# Editing a nanobody against an actinomycete ABM domain

Target, an ABM domain-containing protein from Actinomycetes (possibly a single domain of it): MTPVSLTGRLVCATRADADLVEQLLPDHIALTRAEPGCLSFAVTRRIDEPLVWDVDELFDGEGSFRAHQARVAASEWGRRTAAIRRDYVVVGLG

Starting nanobody (VHH): QVQLVETGGGLVQPGGSLRLSCTASGFTFKDYAMTWYRQAPGKQRELVAVISAKGNYTNYTDSVRGRFTISRDNTKNMVYLQMNSLKPEDTAVYYCNVHSRPSWGQGTQVTVSS

Modelled complex:
Amino acid sequence: MTPVSLTGRLVCATRADADLVEQLLPDHIALTRAEPGCLSFAVTRRIDEPLVWDVDELFDGEGSFRAHQARVAASEWGRRTAAIRRDYVVVGLG
Amino acid sequence: QVQLVETGGGLVQPGGSLRLSCTASGFTFKDYAMTWYRQAPGKQRELVAVISAKGNYTNYTDSVRGRFTISRDNTKNMVYLQMNSLKPEDTAVYYCNVHSRPSWGQGTQVTVSS
């Protein structure tokens, strides 16, 4: 089994986008951490760039990662933050 | 600032056991998966074991499966590697790491010699 890692940044263009992220993020984190196969999930606002969050995700395999992507796409988080820029690198997909 | 301090290495005979410890600071330890790596002389650093943030999932490289056990204590910000049935090929410097982050401690030397 090959863990799937996603690292990167969530980059808001405006303060309004950042406020939306702050509002929705606690539930998104809680739901993701409850997913089967989520090994870790951290989304941490940068002190030096307050419109930017560091994103660090680890899943036990491609199946869990794909299930996560599907849940996010159908979620309030996914719909309302869809336009916010994501600079991600994914490792471990076969 | 992430700090990782590895201890517990030493010289041991083949078939012996060692328990490595890693103290972590500078991040919310309980939220991150942790990994042990090792680097033998002249070799690239290789993954040895991984443990999920909650500690409910572990995995190992094939050469150590069944001999090594990774564990963690989120109240002490510590991760451990219990190494049993040690072989000369396990000789390396061992490093812990917070997954997906490029921050390394000095490591701890494990030498397995007959």
């Amino acid at each position: 089994m090959t863990p799937v890692s996603l690292t990167g940044r969530l980059v808001c263009a405006t303060r309004a986008d950042a406020d939306l992220v702050e509002q929705l993020l606690p539930d998104h984190i809680a739901l993701t951490r409850a997913e089967p196969g989520c090994l870790s999930f951290a989304v941490t606002r940068r002190i030096d760039e307050p419109l930017v969050w560091d994103v660090d995700e680890l899943f036990d395999g491609e199946g869990s990662f794909r299930a996560h992507q599907a849940r996010v796409a159908a979620s309030e988080w996914g719909r309302r933050t869809a336009a916010i820029r994501r600079d991600y690198v994914v490792v471990g997909l076969g | 600032q992430v700090q990782l301090v590895e201890t517990g290495g030493g010289l041991v005979q083949p078939g012996g056991s060692l328990r490595l410890s890693c103290t972590a600071s500078g991040f919310t330890f309980k939220d991150y998966a942790m990994t042990w790596y090792r680097q033998a002389p002249g070799k690239q650093r290789e993954l040895v074991a991984v443990i999920s943030a909650k500690g409910n999932y572990t995995n190992y490289t094939d050469s150590v499966r069944g001999r090594f056990t990774i564990s963690r204590d989120n109240t002490k910000n510590m991760v451990y590697l219990q190494m049993n049935s040690l072989k000369p090929e396990d000789t390396a410097v061992y490093y812990c790491n917070v997954h997906s982050r490029p921050s390394w401690g000095q490591g701890t030397q494990v030498t397995v010699s007959s």

The site centred on the target strands carrying L39, S40, A42, D56 and L58, flanked by R33 on a helix and M1 at the N-terminus. All three binding loops (CDRs) of the nanobody reached it, and binder A33 and A53 used their backbones to hydrogen-bond with target S40 and L39, respectively.

All structures and outcomes here were predicted by a model, and none was measured experimentally. Each variant was made from the best design so far, called the incumbent, and compared with it. Numbering is sequential along each chain and follows no antibody scheme.

## 1. S52A

Binder S52, in CDR2, lay against target L39. Removing its hydroxyl with S52A left predicted affinity about level, and the starting design remained the incumbent. A52 still touched L39, which suggested that the hydroxyl added little beside this nonpolar side chain.

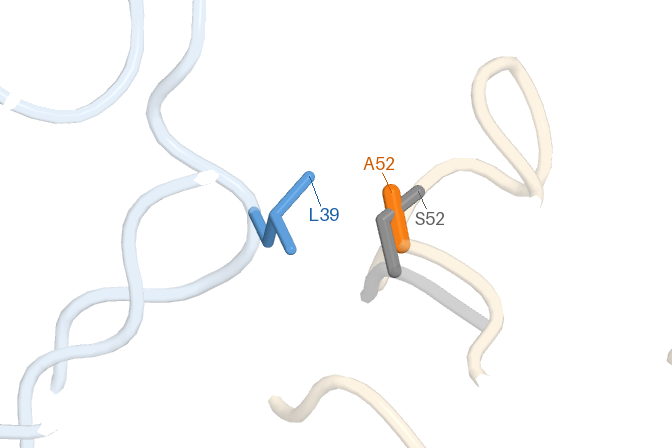
S52A beside target L39, with the old side chain in gray, the new one in orange and the target in blue. These views use one predicted model apiece and draw its polar contacts as dashes; the text counts only contacts that most of the models share.

## 2. S52L

The same serine next to target L39 became leucine. This variant scored below the incumbent and was dropped. It could not be placed reliably on the target. Since alanine had been tolerated, a shortage of room seemed likelier than a need for the hydroxyl.

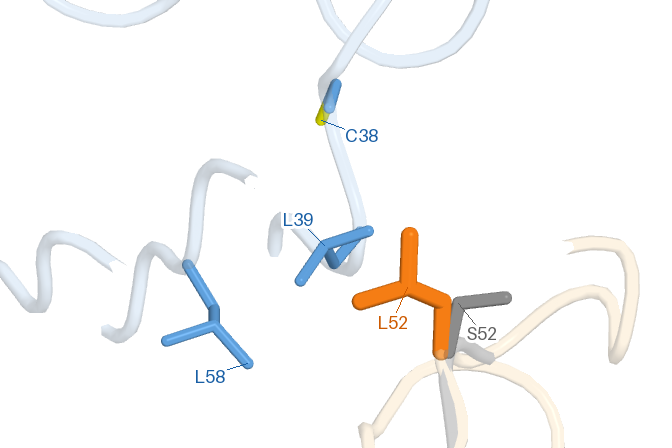
S52L laid onto the earlier design's pose, with target C38, L39 and L58.

## 3. A53D

Binder A53, in CDR2, touched target S40 and shared a backbone hydrogen bond with L39. Aspartate there was predicted to be tolerated, with no gain to carry forward. The modelled pose was uncertain, so it remained unclear whether the new carboxylate could pair with nearby target R33.

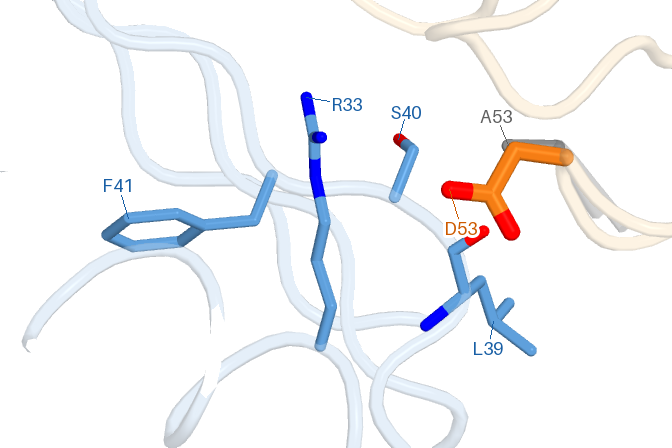
A53D with target R33, L39, S40 and F41.

## 4. A33N

A33N enlarged the CDR1 residue whose backbone hydrogen-bonded to target S40. Predicted affinity fell, and alanine stayed. No dependable pose emerged, but a longer, polar side chain may have hindered the close approach that the backbone bond required.

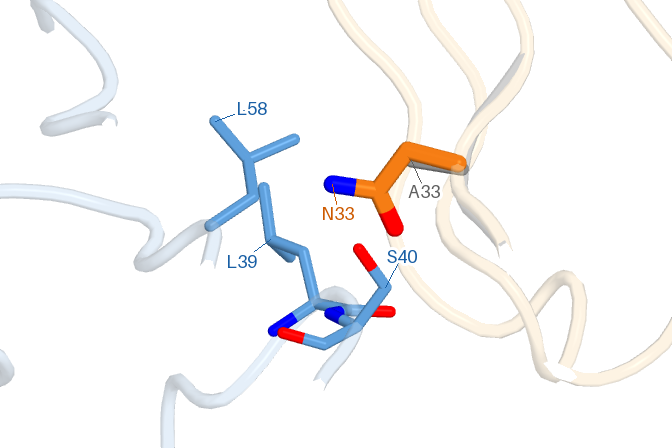
A33N superimposed on the earlier design's pose, with target L39, S40 and L58.

## 5. D31G and S52P

D31G removed the CDR1 side chain that formed a salt bridge with target R33, while S52P changed the CDR2 residue beside target L39. The pair was predicted to destabilize the complex and was discarded. The binding geometry was unresolved. Either the lost charge or the altered flexibility of the two loops could have been responsible.

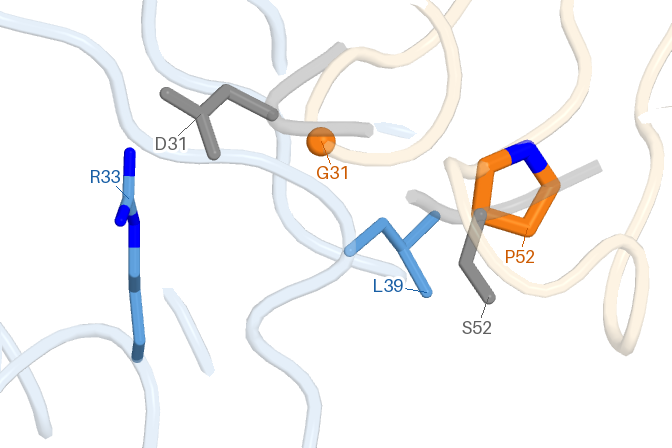
D31G and S52P with target R33 and L39.

## 6. K54R

Binder K54, in CDR2, only grazed target R33. With arginine in its place, the variant scored about even with the incumbent, which was retained. R54 made equally marginal contact, as might be expected when one positive side chain replaces another at the rim of an interface.

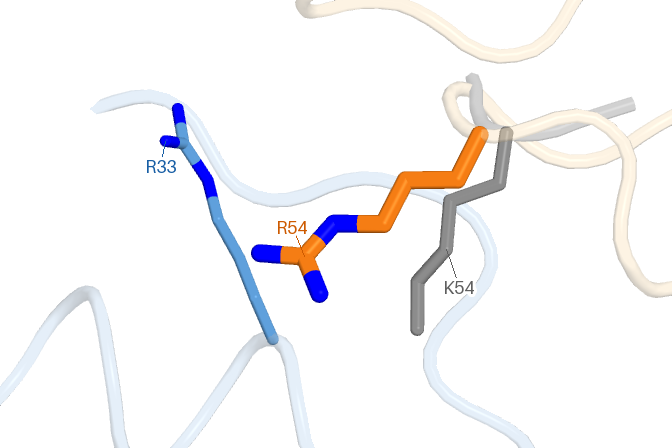
K54R near target R33.

## 7. H99D

In CDR3, H99 rested on target L58 and was changed to aspartate. The result was a poorer predicted binder and was set aside. Its placement was unreliable, though the chemistry offered a reason: a short, charged group would cover leucine poorly and might be repelled by target D56.

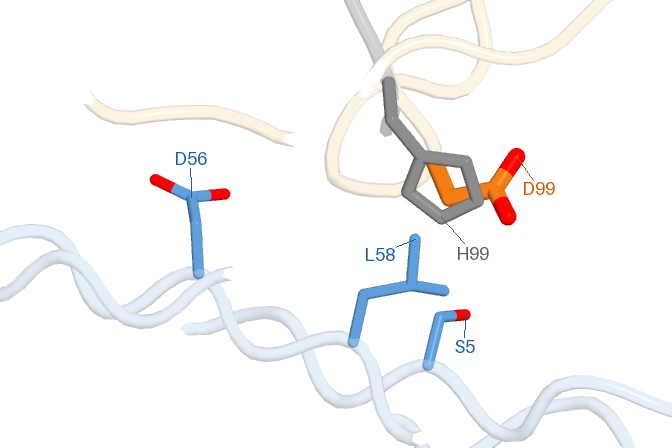
H99D with target S5, D56 and L58.

## 8. A53W

Tryptophan replaced binder A53, the CDR2 residue that met target S40 and the backbone of L39. Predicted affinity rose, and this variant became the incumbent. W53 preserved both interactions and also lay against target R33. An indole offers a broad face to arginine's aliphatic stem and charged tip, so that added contact probably accounted for the gain.

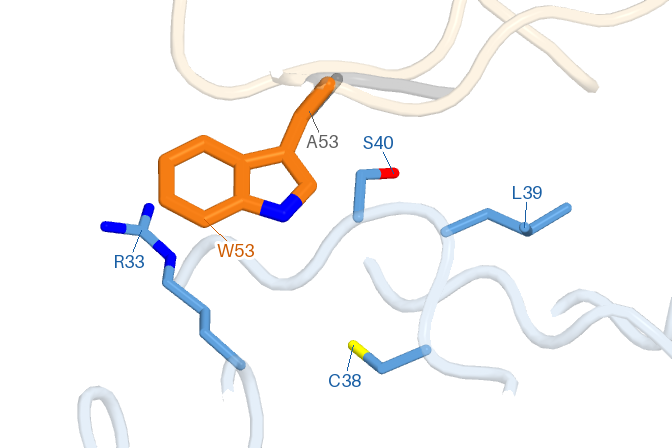
A53W with target R33, C38, L39 and S40.

## 9. R101G

In the incumbent carrying W53, CDR3 residue R101 formed a salt bridge with target D56. R101G was predicted to be damaging and was not kept. Glycine made no persistent contact with the target, pointing to the lost charge pair as the cause, perhaps compounded by a looser loop.

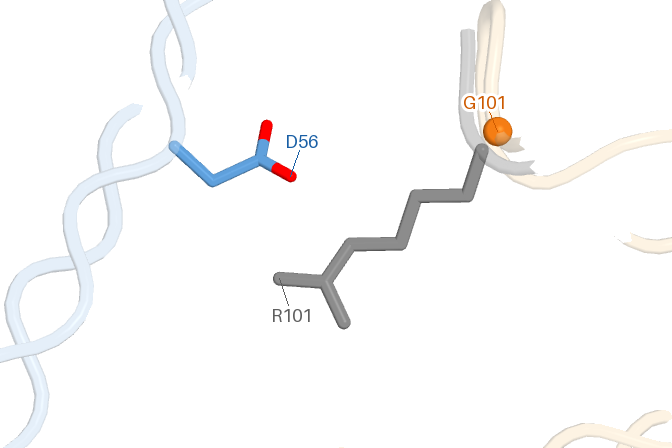
R101G with target D56.

## 10. Y32F and H99Y

Y32F took the hydroxyl off a CDR1 ring lying over target A42 and D56. H99Y replaced the CDR3 histidine, which now hydrogen-bonded to D56 as well as touching L58. Together the edits were predicted to stabilize the complex, and both joined W53 in the incumbent.

F32 kept the same partners. Y99 gave up the bond to D56 but spread across target P3, S5 and L58. Binder S100 gained a hydrogen bond to D56, and R101 gained one to the backbone of target V55. Wider packing and rearranged polar contacts may both have helped, but this variant could not divide the credit between its edits.

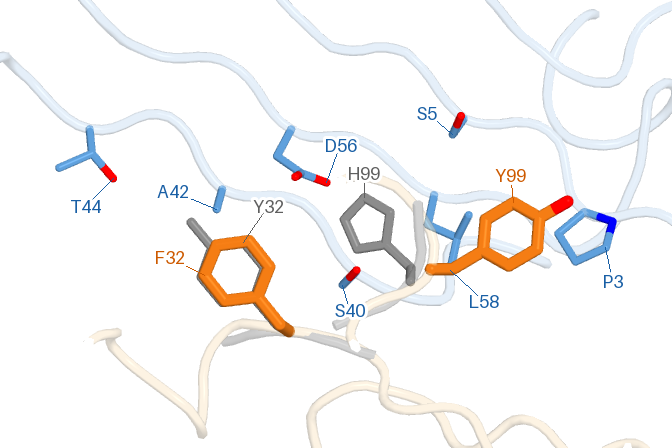
H99Y and Y32F with target P3, S5, A42, D56 and L58 among the residues drawn.

## 11. W53F and Y99F

Two binder aromatics became phenylalanine: W53, which touched target R33 and S40, and Y99, which covered P3, S5 and L58. Predicted affinity fell sharply, so neither edit was retained.

F53 kept its predecessor's contacts and added packing against target C38 and L39, whereas F99 no longer reached P3. Binder R101 lost its bond to target V55, although binder D31 gained a backbone bond to S40 and S100 packed against D56. The missing indole or tyrosine hydroxyl may have mattered, but these mixed changes did not explain so large a fall.

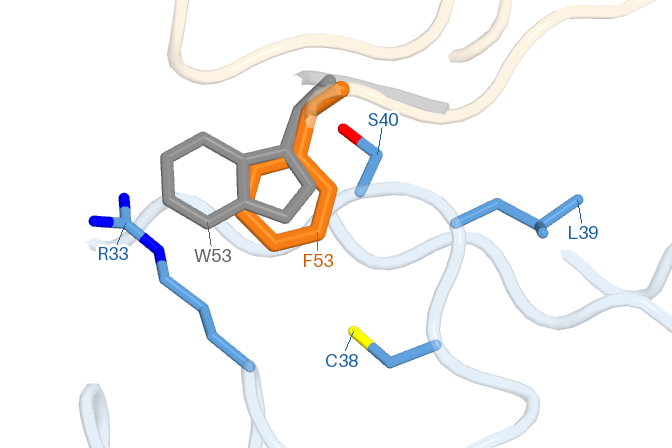
W53F with target R33, C38, L39 and S40.

## 12. F32Y and Y99N

F32Y restored the hydroxyl on the ring over target A42 and D56, and Y99N shortened the residue spanning P3, S5 and L58. The variant scored far below the incumbent and was dropped. Y32 touched the same residues, but N99 reached only L58, and the bond from binder R101 to target V55 disappeared. Reduced coverage at position 99 was a plausible cause, with a possible contribution from the hydroxyl at 32.

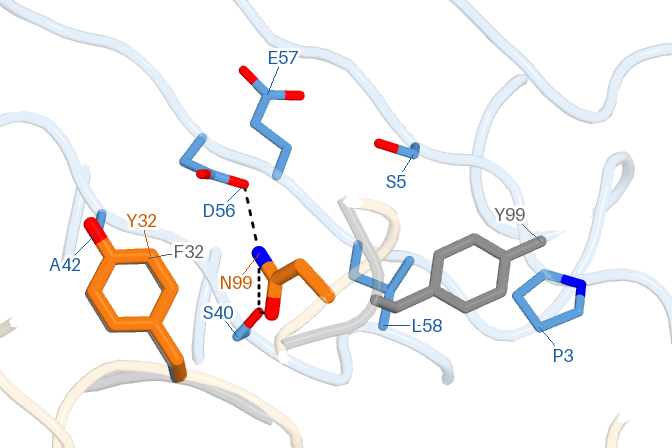
Y99N and F32Y with target P3, S5, S40, A42, D56, E57 and L58.

## 13. Y57L

Binder Y57, in CDR2, leaned on target L39 and D60. Its replacement by leucine was predicted to be advantageous, giving a new incumbent with F32, W53, L57 and Y99.

L57 stayed on L39 and exchanged D60 for target G37. A compact aliphatic group probably fitted better where this target loop runs into the strand. The bond from binder R101 to target V55 was lost here too, which argued against it as the main reason for the two preceding falls.

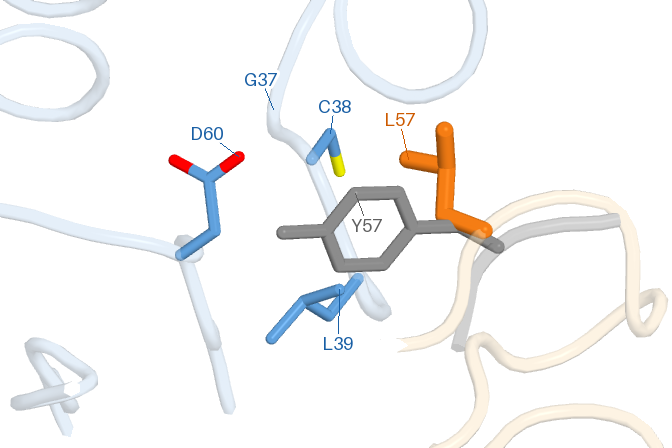
Y57L with target G37, C38, L39 and D60.

## 14. F32Y and L57Y

Binder F32, over target A42 and D56, and L57, against G37 and L39, both reverted to tyrosine. This made a much poorer predicted binder, and the incumbent stood. Y57 returned to L39 and D60, while Y32 showed no change of partners.

The loss was larger than the gain from Y57L had been, hinting that phenylalanine at 32 also mattered. A hydroxyl there might be costly to bury, although the contacts did not establish this.

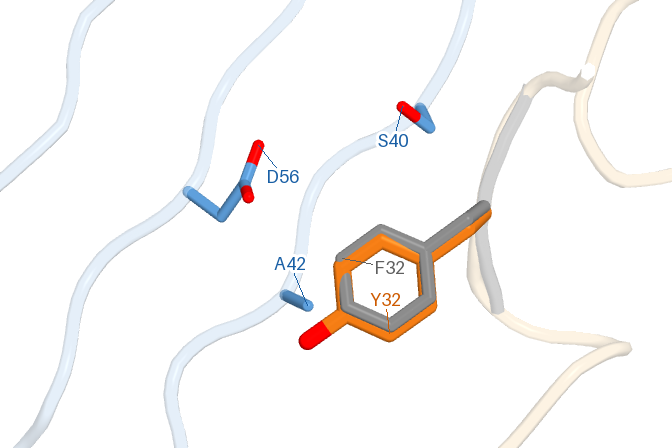
F32Y with target S40, A42 and D56.

## 15. R101L

Leucine replaced the CDR3 arginine that paired with target D56. The edit was predicted to destabilize the complex severely and was rejected. L101 found no lasting partner, and a new hydrogen bond from binder Y99 to the backbone of target P3 did not compensate. Glycine and leucine had now both fared poorly, suggesting that the position depended on arginine's charge and reach.

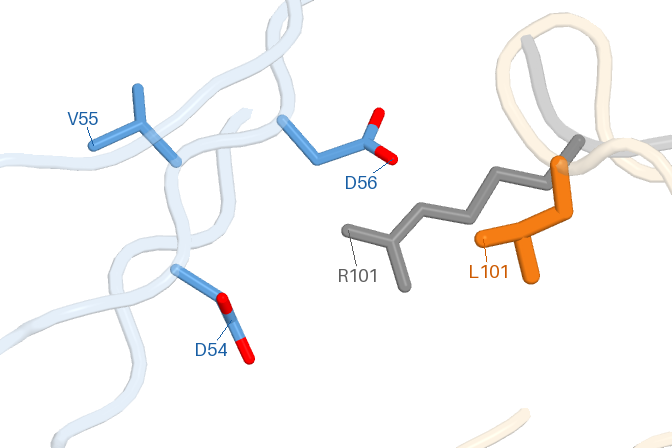
R101L with target D54, V55 and D56.

## 16. F32G and N59Y

F32G deleted the CDR1 ring covering target A42 and D56, and N59Y enlarged the CDR2 residue touching target M1. Predicted affinity dropped steeply, leaving the incumbent in place. The model settled on no trustworthy pose. A gap left by the ring was one possible cause and crowding near the target's N-terminus another.

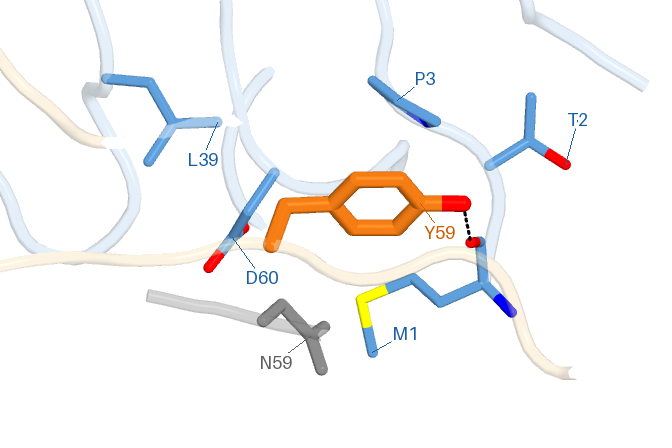
N59Y with target M1, T2, P3, L39 and D60.

## 17. D31R and Y99R

Arginine replaced both binder D31, the salt-bridge partner of target R33, and Y99, which lay across target P3, S5 and L58. The combination was predicted to be highly damaging and was not adopted. Its contacts could not be assigned with confidence. R31 would presumably repel target R33, and R99 would bring charge onto a largely nonpolar patch, but neither effect was isolated.

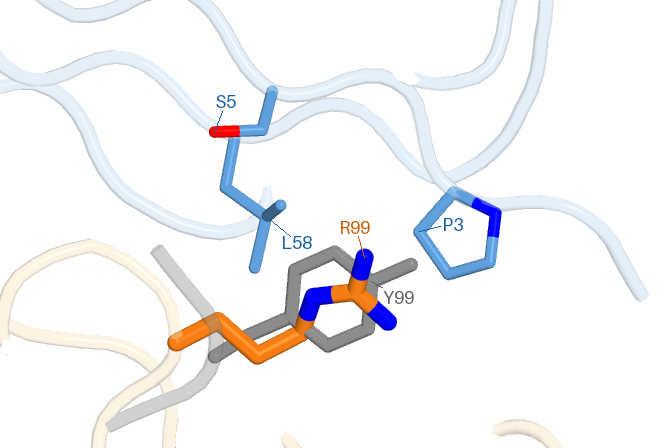
Y99R with target P3, S5 and L58.

## The final design

Variant 13 was the best overall, carrying Y32F, A53W, Y57L and H99Y. It was a far better predicted binder than the starting nanobody, and its interface was modelled with confidence.

Final sequence: QVQLVETGGGLVQPGGSLRLSCTASGFTFKDFAMTWYRQAPGKQRELVAVISWKGNLTNYTDSVRGRFTISRDNTKNMVYLQMNSLKPEDTAVYYCNVYSRPSWGQGTQVTVSS

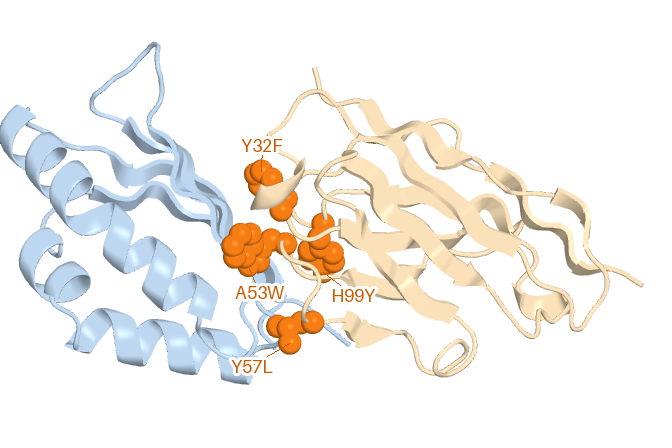
The whole final complex, with the target in pale blue, the binder in pale orange and the side chains that differ from the start as orange spheres.

## What the predictions favored

The predictions favored close backbone contact with target L39 and S40, made by binder positions 53 and 33, with packing built around it. Small side chains suited binder 33 (alanine) and 52 (serine or alanine). Tryptophan at 53 extended the interface to target R33, and leucine at 57 fitted against G37 and L39. Each of those two raised predicted affinity as a single edit.

Across the strands, the preferred pair was phenylalanine at 32, over target A42 and D56, and tyrosine at 99, over P3, S5 and L58, though support for these came mostly from combined edits. Binder L47, in the framework, and N59 touched the target's N-terminus, but their individual contributions were untested.

Complementary charges completed the interface. Arginine at 101 was strongly favored opposite target D56, which also hydrogen-bonded to binder S100. Aspartate at 31 paired with target R33, although it was never edited alone.

The predictions disfavored leucine at 52, asparagine at 33, aspartate at 99 and uncharged replacements for R101. Variants that removed the ring at 32 or 99 or the acid at 31 also fared poorly, as did the one with phenylalanine at both 53 and 99, suggesting that the particular ring mattered as well as its aromatic character.